Shaping a minibinder against a YlxR domain-containing protein

An arginine on a strand near the target's N-terminus was the landmark of this site, with a long side chain ending in a flat, positively charged group. Around it lay lysines, other arginines and a glycine-rich loop. The target was a YlxR domain-containing protein from the Terrabacteria group, and the binder was a 94-residue helical miniprotein.

Target sequence: MPKKIPMRKCVATGEQLPKKELLRVVRTPEGTLAVDVTGRMNGHGAYLKKDVAVIEVAKKNNALAKALSQKIPDEFWDEIAKAMK

Starting binder: SMSLEELERQIEEVIERFRREYGEGPYGSYGPQDSLDAIKEELSDEDMKRFIDFLVRFLRERGLEILDLEPAQLQSYINQAYDEFMERKRRENQ

Nothing was tested at the bench; all structures and effects on binding were predictions. In each round a script made substitutions in the best design so far, the incumbent. The model could not place the starting binder on the target with confidence.

Round 1 tried Y82F, and predicted affinity stayed about the same. The substitution removed a hydroxyl from the binder's fourth helix while keeping the aromatic ring. Neither version docked reliably, so the result said little about that hydroxyl, and the starting design remained the incumbent.

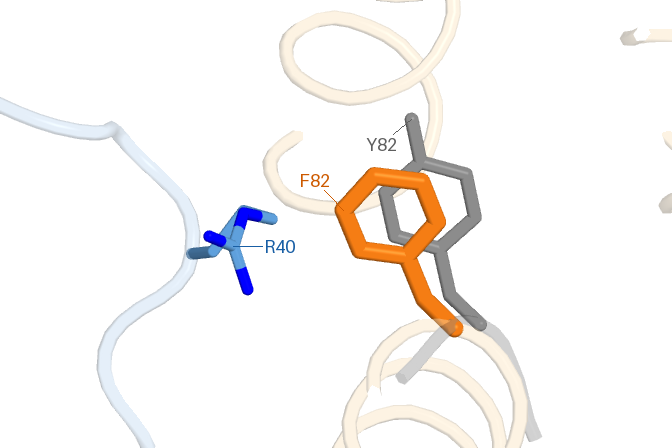
Y82F near target Arg40, with the old side chain in gray, the new one in orange and the target in blue. These views use one predicted model apiece and draw its polar contacts as dashes; the discussion ignores those that don't recur across predictions.

In round 2, G31Q made no real difference to predicted binding and was dropped. It gave a flexible loop position in the binder a polar side chain, but the complex remained too uncertain for contacts to be assigned.

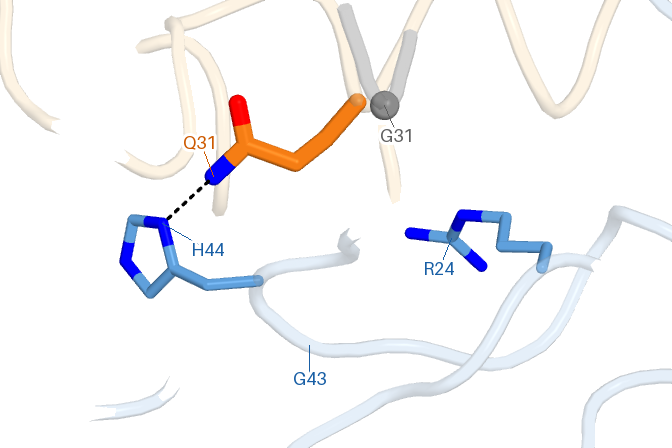
G31Q with target Arg24, Gly43 and His44.

Round 3, A38E, was predicted to be harmless but no help. An extra acid on the binder's second helix might seem a natural match for a basic target, yet this one produced no settled binding mode. Alanine stayed.

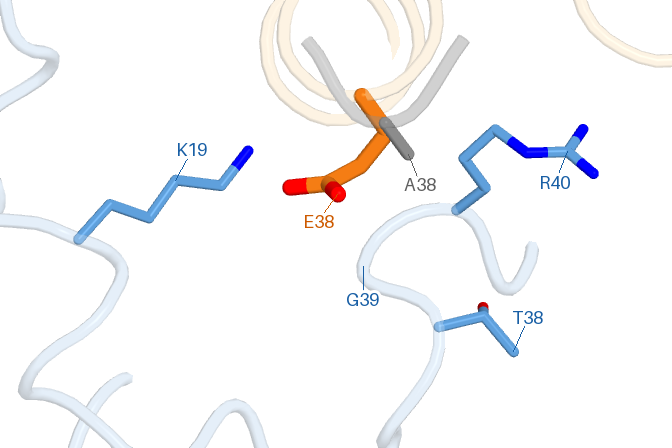
A38E with target Lys19, Thr38, Gly39 and Arg40.

With D34I in round 4, the modelled interaction got weaker. A short acid on the second helix became a branched hydrophobic residue. Losing negative charge was a plausible cause, though there was no dependable pose on either side to check it against. The substitution was discarded.

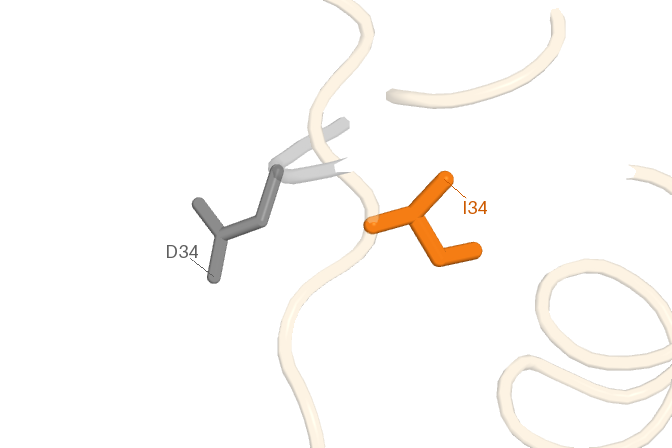
D34I, with the old binder laid onto the new pose and no target residue close enough to draw.

Round 5 brought K40Q, which was predicted to strengthen binding. The binder could now be placed on the target, although its new Gln40, on the second helix, made no consistent contact. Removing a positive charge may have eased repulsion from the basic surface. The K40Q design became the incumbent.

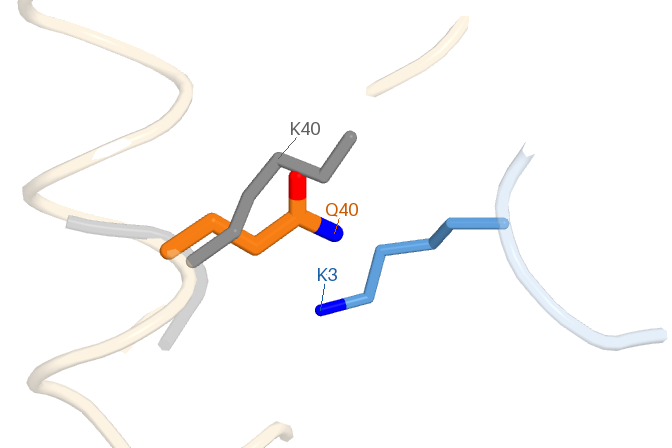
K40Q with target Lys3.

Round 6 added Q33E, and predicted affinity rose sharply. Binder Gln33, also on the second helix, had only grazed target Arg8, whereas Glu33 hydrogen-bonded to it through its own backbone. The new carboxylate formed no salt bridge, so any help from its charge was probably longer in range.

The binder's loop rearranged too. Its Ser29 gained backbone hydrogen bonds with target His44 and Gly45, and its Tyr27 moved from target His44 to Val11. Binder Asp34 gave up a salt bridge to target Lys19, and binder Ser35 stopped resting against target Arg40. Q33E was carried forward with K40Q.

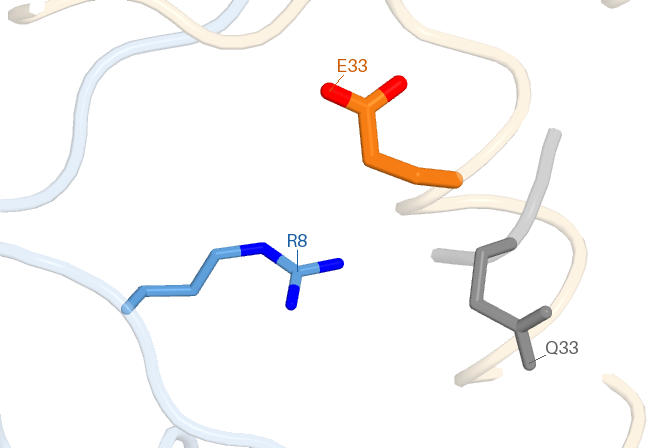
Q33E with target Arg8.

E33R, in round 7, was predicted to weaken binding greatly. The backbone hydrogen bond to target Arg8 gave way to two positive charges close together. Binder Ser29 lost hydrogen bonds to target His44 and Gly45, and target Lys19 lost a salt bridge with binder Glu41 while picking up the backbone of binder Asp34. The order at this position, glutamate over glutamine and arginine well below glutamate, suggested a preference for negative charge. Glu33 was kept.

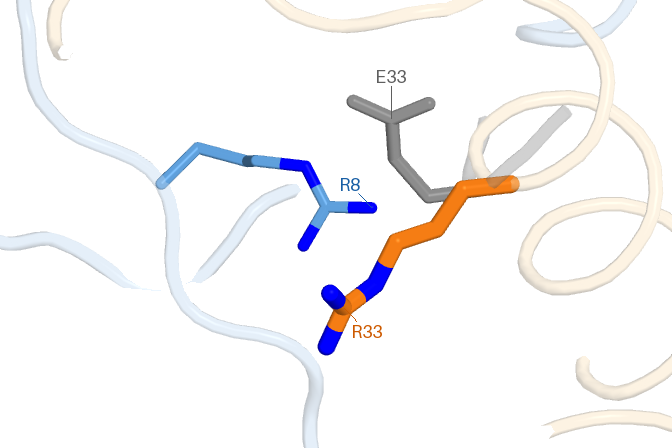
E33R with target Arg8.

Round 8 combined G28S/D37E, and the modelled interaction got much stronger. In the binder's loop, Gly28 had only brushed target His44, Gly45 and Ala67. Ser28 hydrogen-bonded to the backbones of target Lys9 and Tyr47, paired backbone to backbone with Gly45, and lay against Tyr47. A small hydroxyl suits such a spot because it can reach main-chain groups without needing much room.

On the second helix, Glu37 kept the aspartate's packing against target Pro6 and its salt bridge to Arg8, and added a bridge to Lys19, presumably through its extra methylene. Binder Pro26 settled against target Lys66 and Ala67, and binder Tyr27 returned from target Val11 to His44. Binder Ser29 lost its bond to target His44, and binder Glu41 its bridge to Lys19. Neither substitution was tried alone, so the credit could not be divided. Both joined the incumbent.

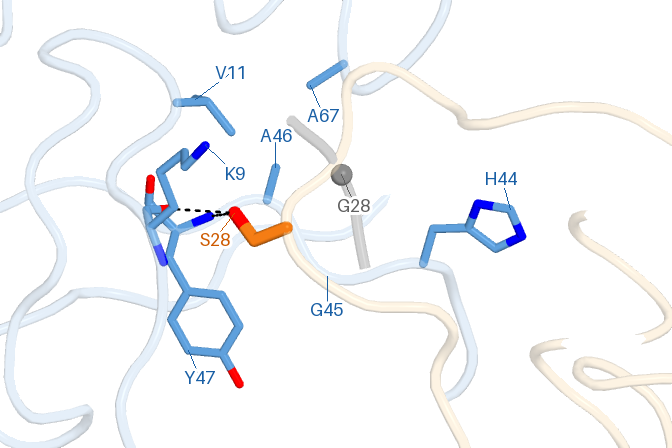
G28S with target Lys9, Val11, His44, Gly45, Ala46, Tyr47 and Ala67.

Predicted affinity fell steeply with E37D/A72Y in round 9. The shorter Asp37 still reached target Pro6 and Arg8 but no longer Lys19, while position 72, on the binder's fourth helix, had no lasting contact as either residue. Binder Pro26 left target Lys66 and Ala67, binder Tyr27 slid from target His44 to Lys9 and Val11, and binder Glu24 bonded to His44. The lost bridge fitted a need for glutamate's reach, but an indirect effect of the tyrosine could not be excluded. The incumbent stood.

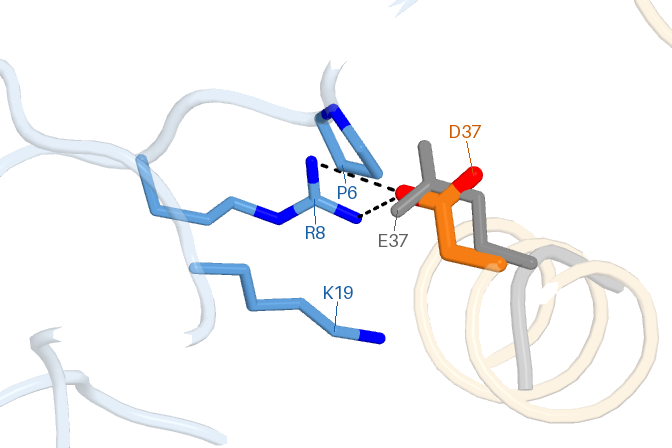
E37D with target Pro6, Arg8 and Lys19.

Round 10 paired E33R/Q40I, a change predicted to be very harmful. Binder Glu33 by now made only glancing contact with target Arg8, yet arginine there again brought like charges together. Ile40 lost the glutamine's faint touch on target Lys3, and the binder's Pro26, Tyr27 and Ser28 let go of target Lys66, His44 and Lys9, respectively. Round 7 made the arginine the likelier culprit, with the isoleucine's share unknown. Neither was kept.

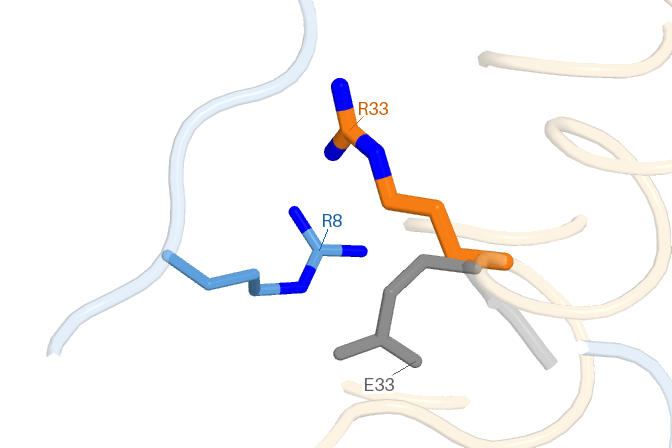
E33R, from the E33R/Q40I pair, with target Arg8.

In round 11, G31R left the design far less likely to bind, by the model. Binder Gly31 had sat lightly against target Arg24 and Gly43. The arginine instead pressed against target Arg8, another meeting of positive charges, and binder Pro26 and Tyr27 lost their packing. New contacts from binder Tyr30 to target Gly43 and from binder Asp34 to target Lys19 did not compensate, so glycine stayed.

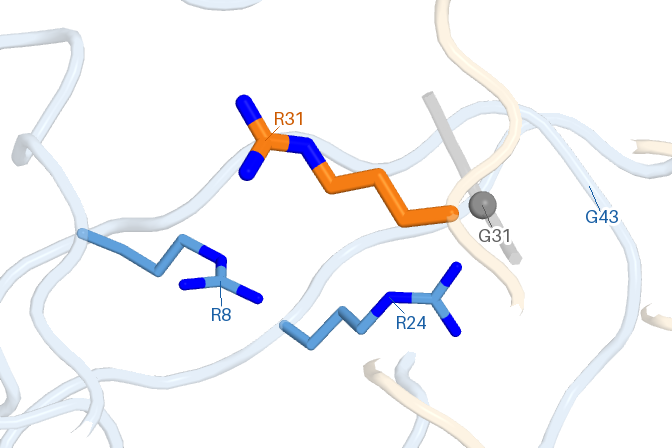
G31R with target Arg8, Arg24 and Gly43.

Round 12 tried G31L, and predicted affinity dropped a long way. The glycine's light contacts gave way to a complex the model could no longer place reliably. Leucine is uncharged, so repulsion could not explain both this result and the previous one. More likely, the docked loop needed glycine's small size or backbone freedom. G31Q had been tolerated, but in a design with no settled pose to lose. Leucine was rejected.

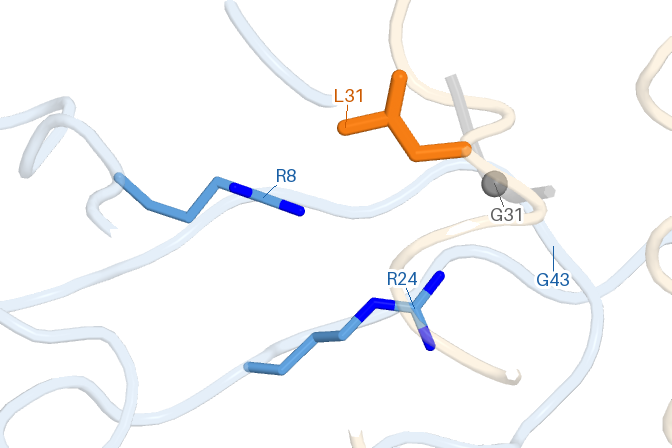
G31L with target Arg8, Arg24 and Gly43.

S28D/A38N, in round 13, made the modelled interaction far weaker. Binder Ser28 had been bonded to target Lys9, Gly45 and Tyr47, and binder Ala38 had nestled against target Gly39 and Arg40; afterward no trustworthy pose remained. Aspartate cannot donate a side-chain hydrogen bond as serine does, and asparagine needs more room than alanine. Either might have been responsible, and both were dropped.

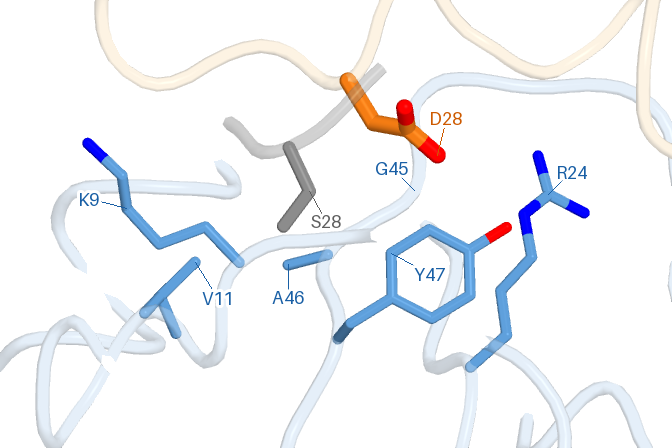
S28D with target Lys9, Val11, Arg24, Gly45, Ala46 and Tyr47.

Round 14 introduced E21K, which was predicted to weaken binding severely. Neither residue at this position on the binder's first helix held a target contact. Even so, binder Pro26 lost target Lys66, binder Ser29 lost its side-chain bond to target Gly45, and binder Asp34 engaged target Lys19. The charge reversal may have reduced overall attraction or disturbed the helix, but direct contacts gave no explanation. Glu21 was retained.

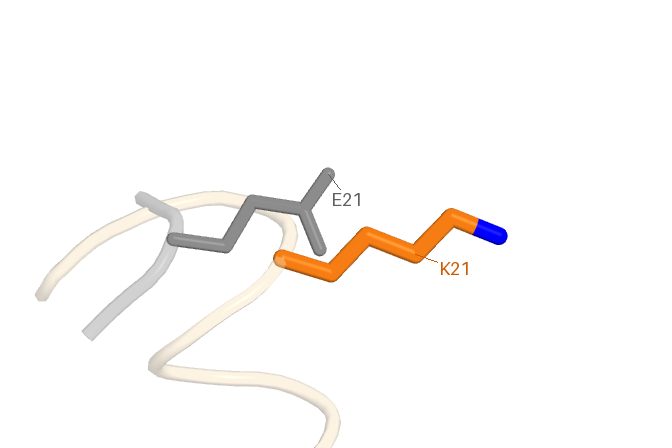
E21K, with no target residue close enough to draw.

For F18W/S29P in round 15, the model predicted a large fall in affinity. Binder Ser29 had held target Gly45 through both backbone and side chain. Proline has neither an amide hydrogen nor a hydroxyl, and it made no stable contact. Neighboring Ser28 lost its bonds to target Lys9 and Tyr47, and binder Pro26 left target Lys66. New salt bridges, from binder Glu24 to target Lys9 and binder Glu33 to target Arg8, did not rescue the design. Position 18, on the binder's first helix, stayed off the interface, though the tryptophan could still have contributed. The pair was discarded.

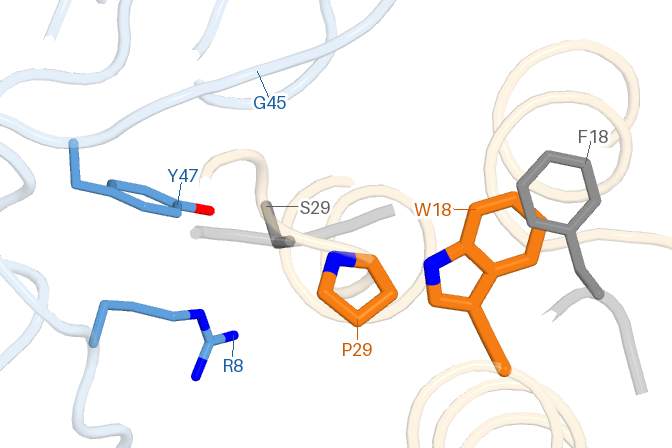
S29P and F18W with target Arg8, Gly45 and Tyr47.

Round 16, D34N/A38E, was predicted to be strongly harmful. Binder Asp34 had formed salt bridges with target Arg8 and Arg24, hydrogen-bonded to Tyr47, and fitted against Arg24 and Tyr47. Asparagine kept the shape but removed the charge, while glutamate put a long side chain where alanine had lain against target Gly39 and Arg40. Docking became uncertain, and the two effects could not be separated. The incumbent was unchanged.

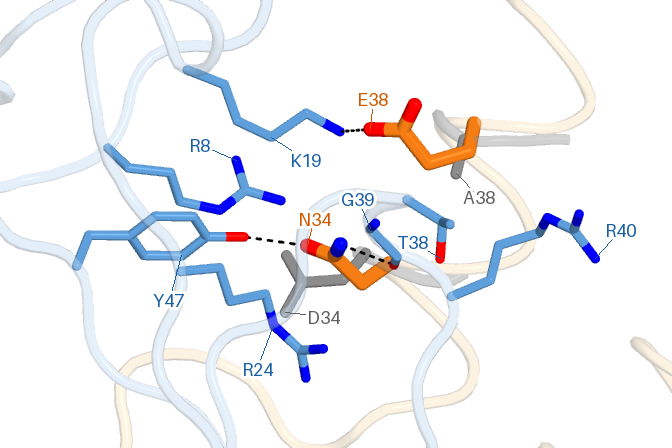
D34N and A38E with target residues including Arg8, Arg24, Gly39, Arg40 and Tyr47.

With F18H in round 17, the modelled interaction weakened markedly. Neither side chain kept any hold on the target. Binder Ser28 lost its bond to target Lys9 and binder Asp34 gained a bridge to target Lys19, shifts that hardly explained so large an effect. Phenylalanine may have supported the binder's own fold in a way the smaller, polar histidine could not, and perhaps the bulkier tryptophan could not either. Phe18 stayed.

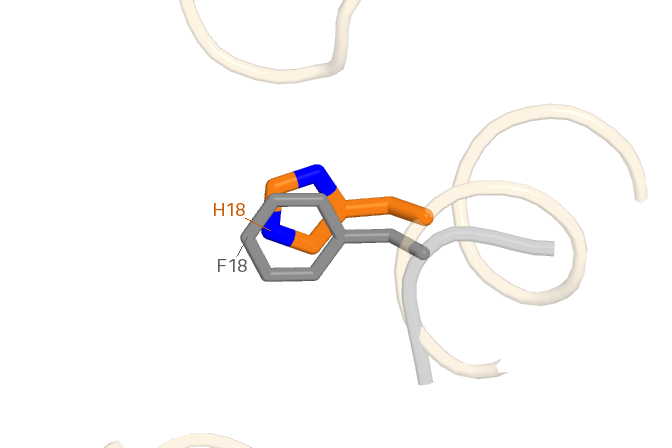
F18H, with no target residue close enough to draw.

Round 18 tested D34T, and by the model the design became much less likely to bind. Neutral, branched threonine could not reproduce the aspartate's salt bridges to target Arg8 and Arg24, and no clear pose survived, so it was rejected. Isoleucine, asparagine (in a pair) and threonine had all fared worse, which pointed to a need for the carboxylate.

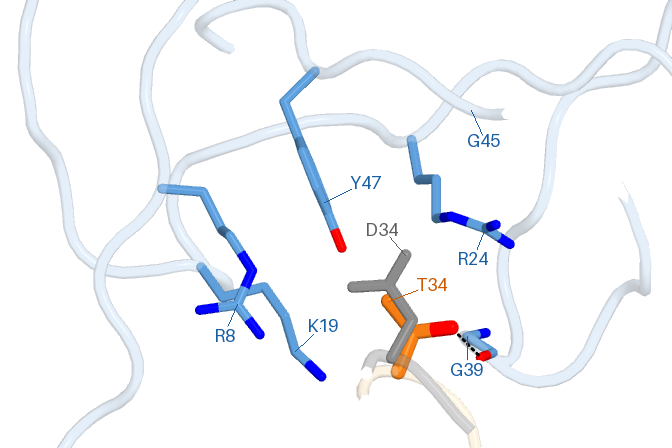
D34T with target Arg8, Lys19, Arg24, Gly39, Gly45 and Tyr47.

The best design overall was the incumbent from round 8, carrying G28S/Q33E/D37E/K40Q. It had a confidently modelled interface and was predicted to bind far more strongly than the start.

Final binder: SMSLEELERQIEEVIERFRREYGEGPYSSYGPEDSLEAIQEELSDEDMKRFIDFLVRFLRERGLEILDLEPAQLQSYINQAYDEFMERKRRENQ

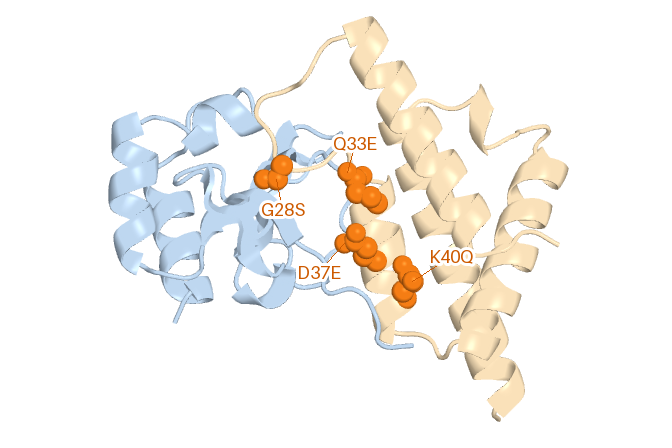
The whole final complex, with the target in pale blue, the binder in pale orange and side chains that differ from the start as orange spheres.

Taken together, the predictions favored well-placed acids on the binder's second helix: Asp34 meeting target Arg8, Arg24 and Tyr47, Glu37 long enough to span target Arg8 and Lys19, and Glu33 nearby. They also favored a compact binder loop, with Ser28 and Ser29 hydrogen-bonding to the target's backbone, Pro26 and Tyr27 resting on target Lys66, Ala67 and His44, and glycine at position 31.

The rest of the modelled interface centered on target Arg40. Binder Ala38, Ile39 and Tyr82 packed around it, Glu42 paired with its charge, and Ser35 and Asn79 bonded to its backbone, while binder Gln75 held the backbone of target Met41 and Gly43. Most of these binder positions were never varied, so their importance rested on the predicted structure alone.

The predictions disfavored positive charge at binder positions 21, 31, 33 and 40, bulk at 31 once the loop was docked, loss of the acid at 34, and replacement of Phe18 despite its lack of target contacts. Aspartate at 28 or 37 and proline at 29 also looked best avoided, though that evidence came only from paired substitutions.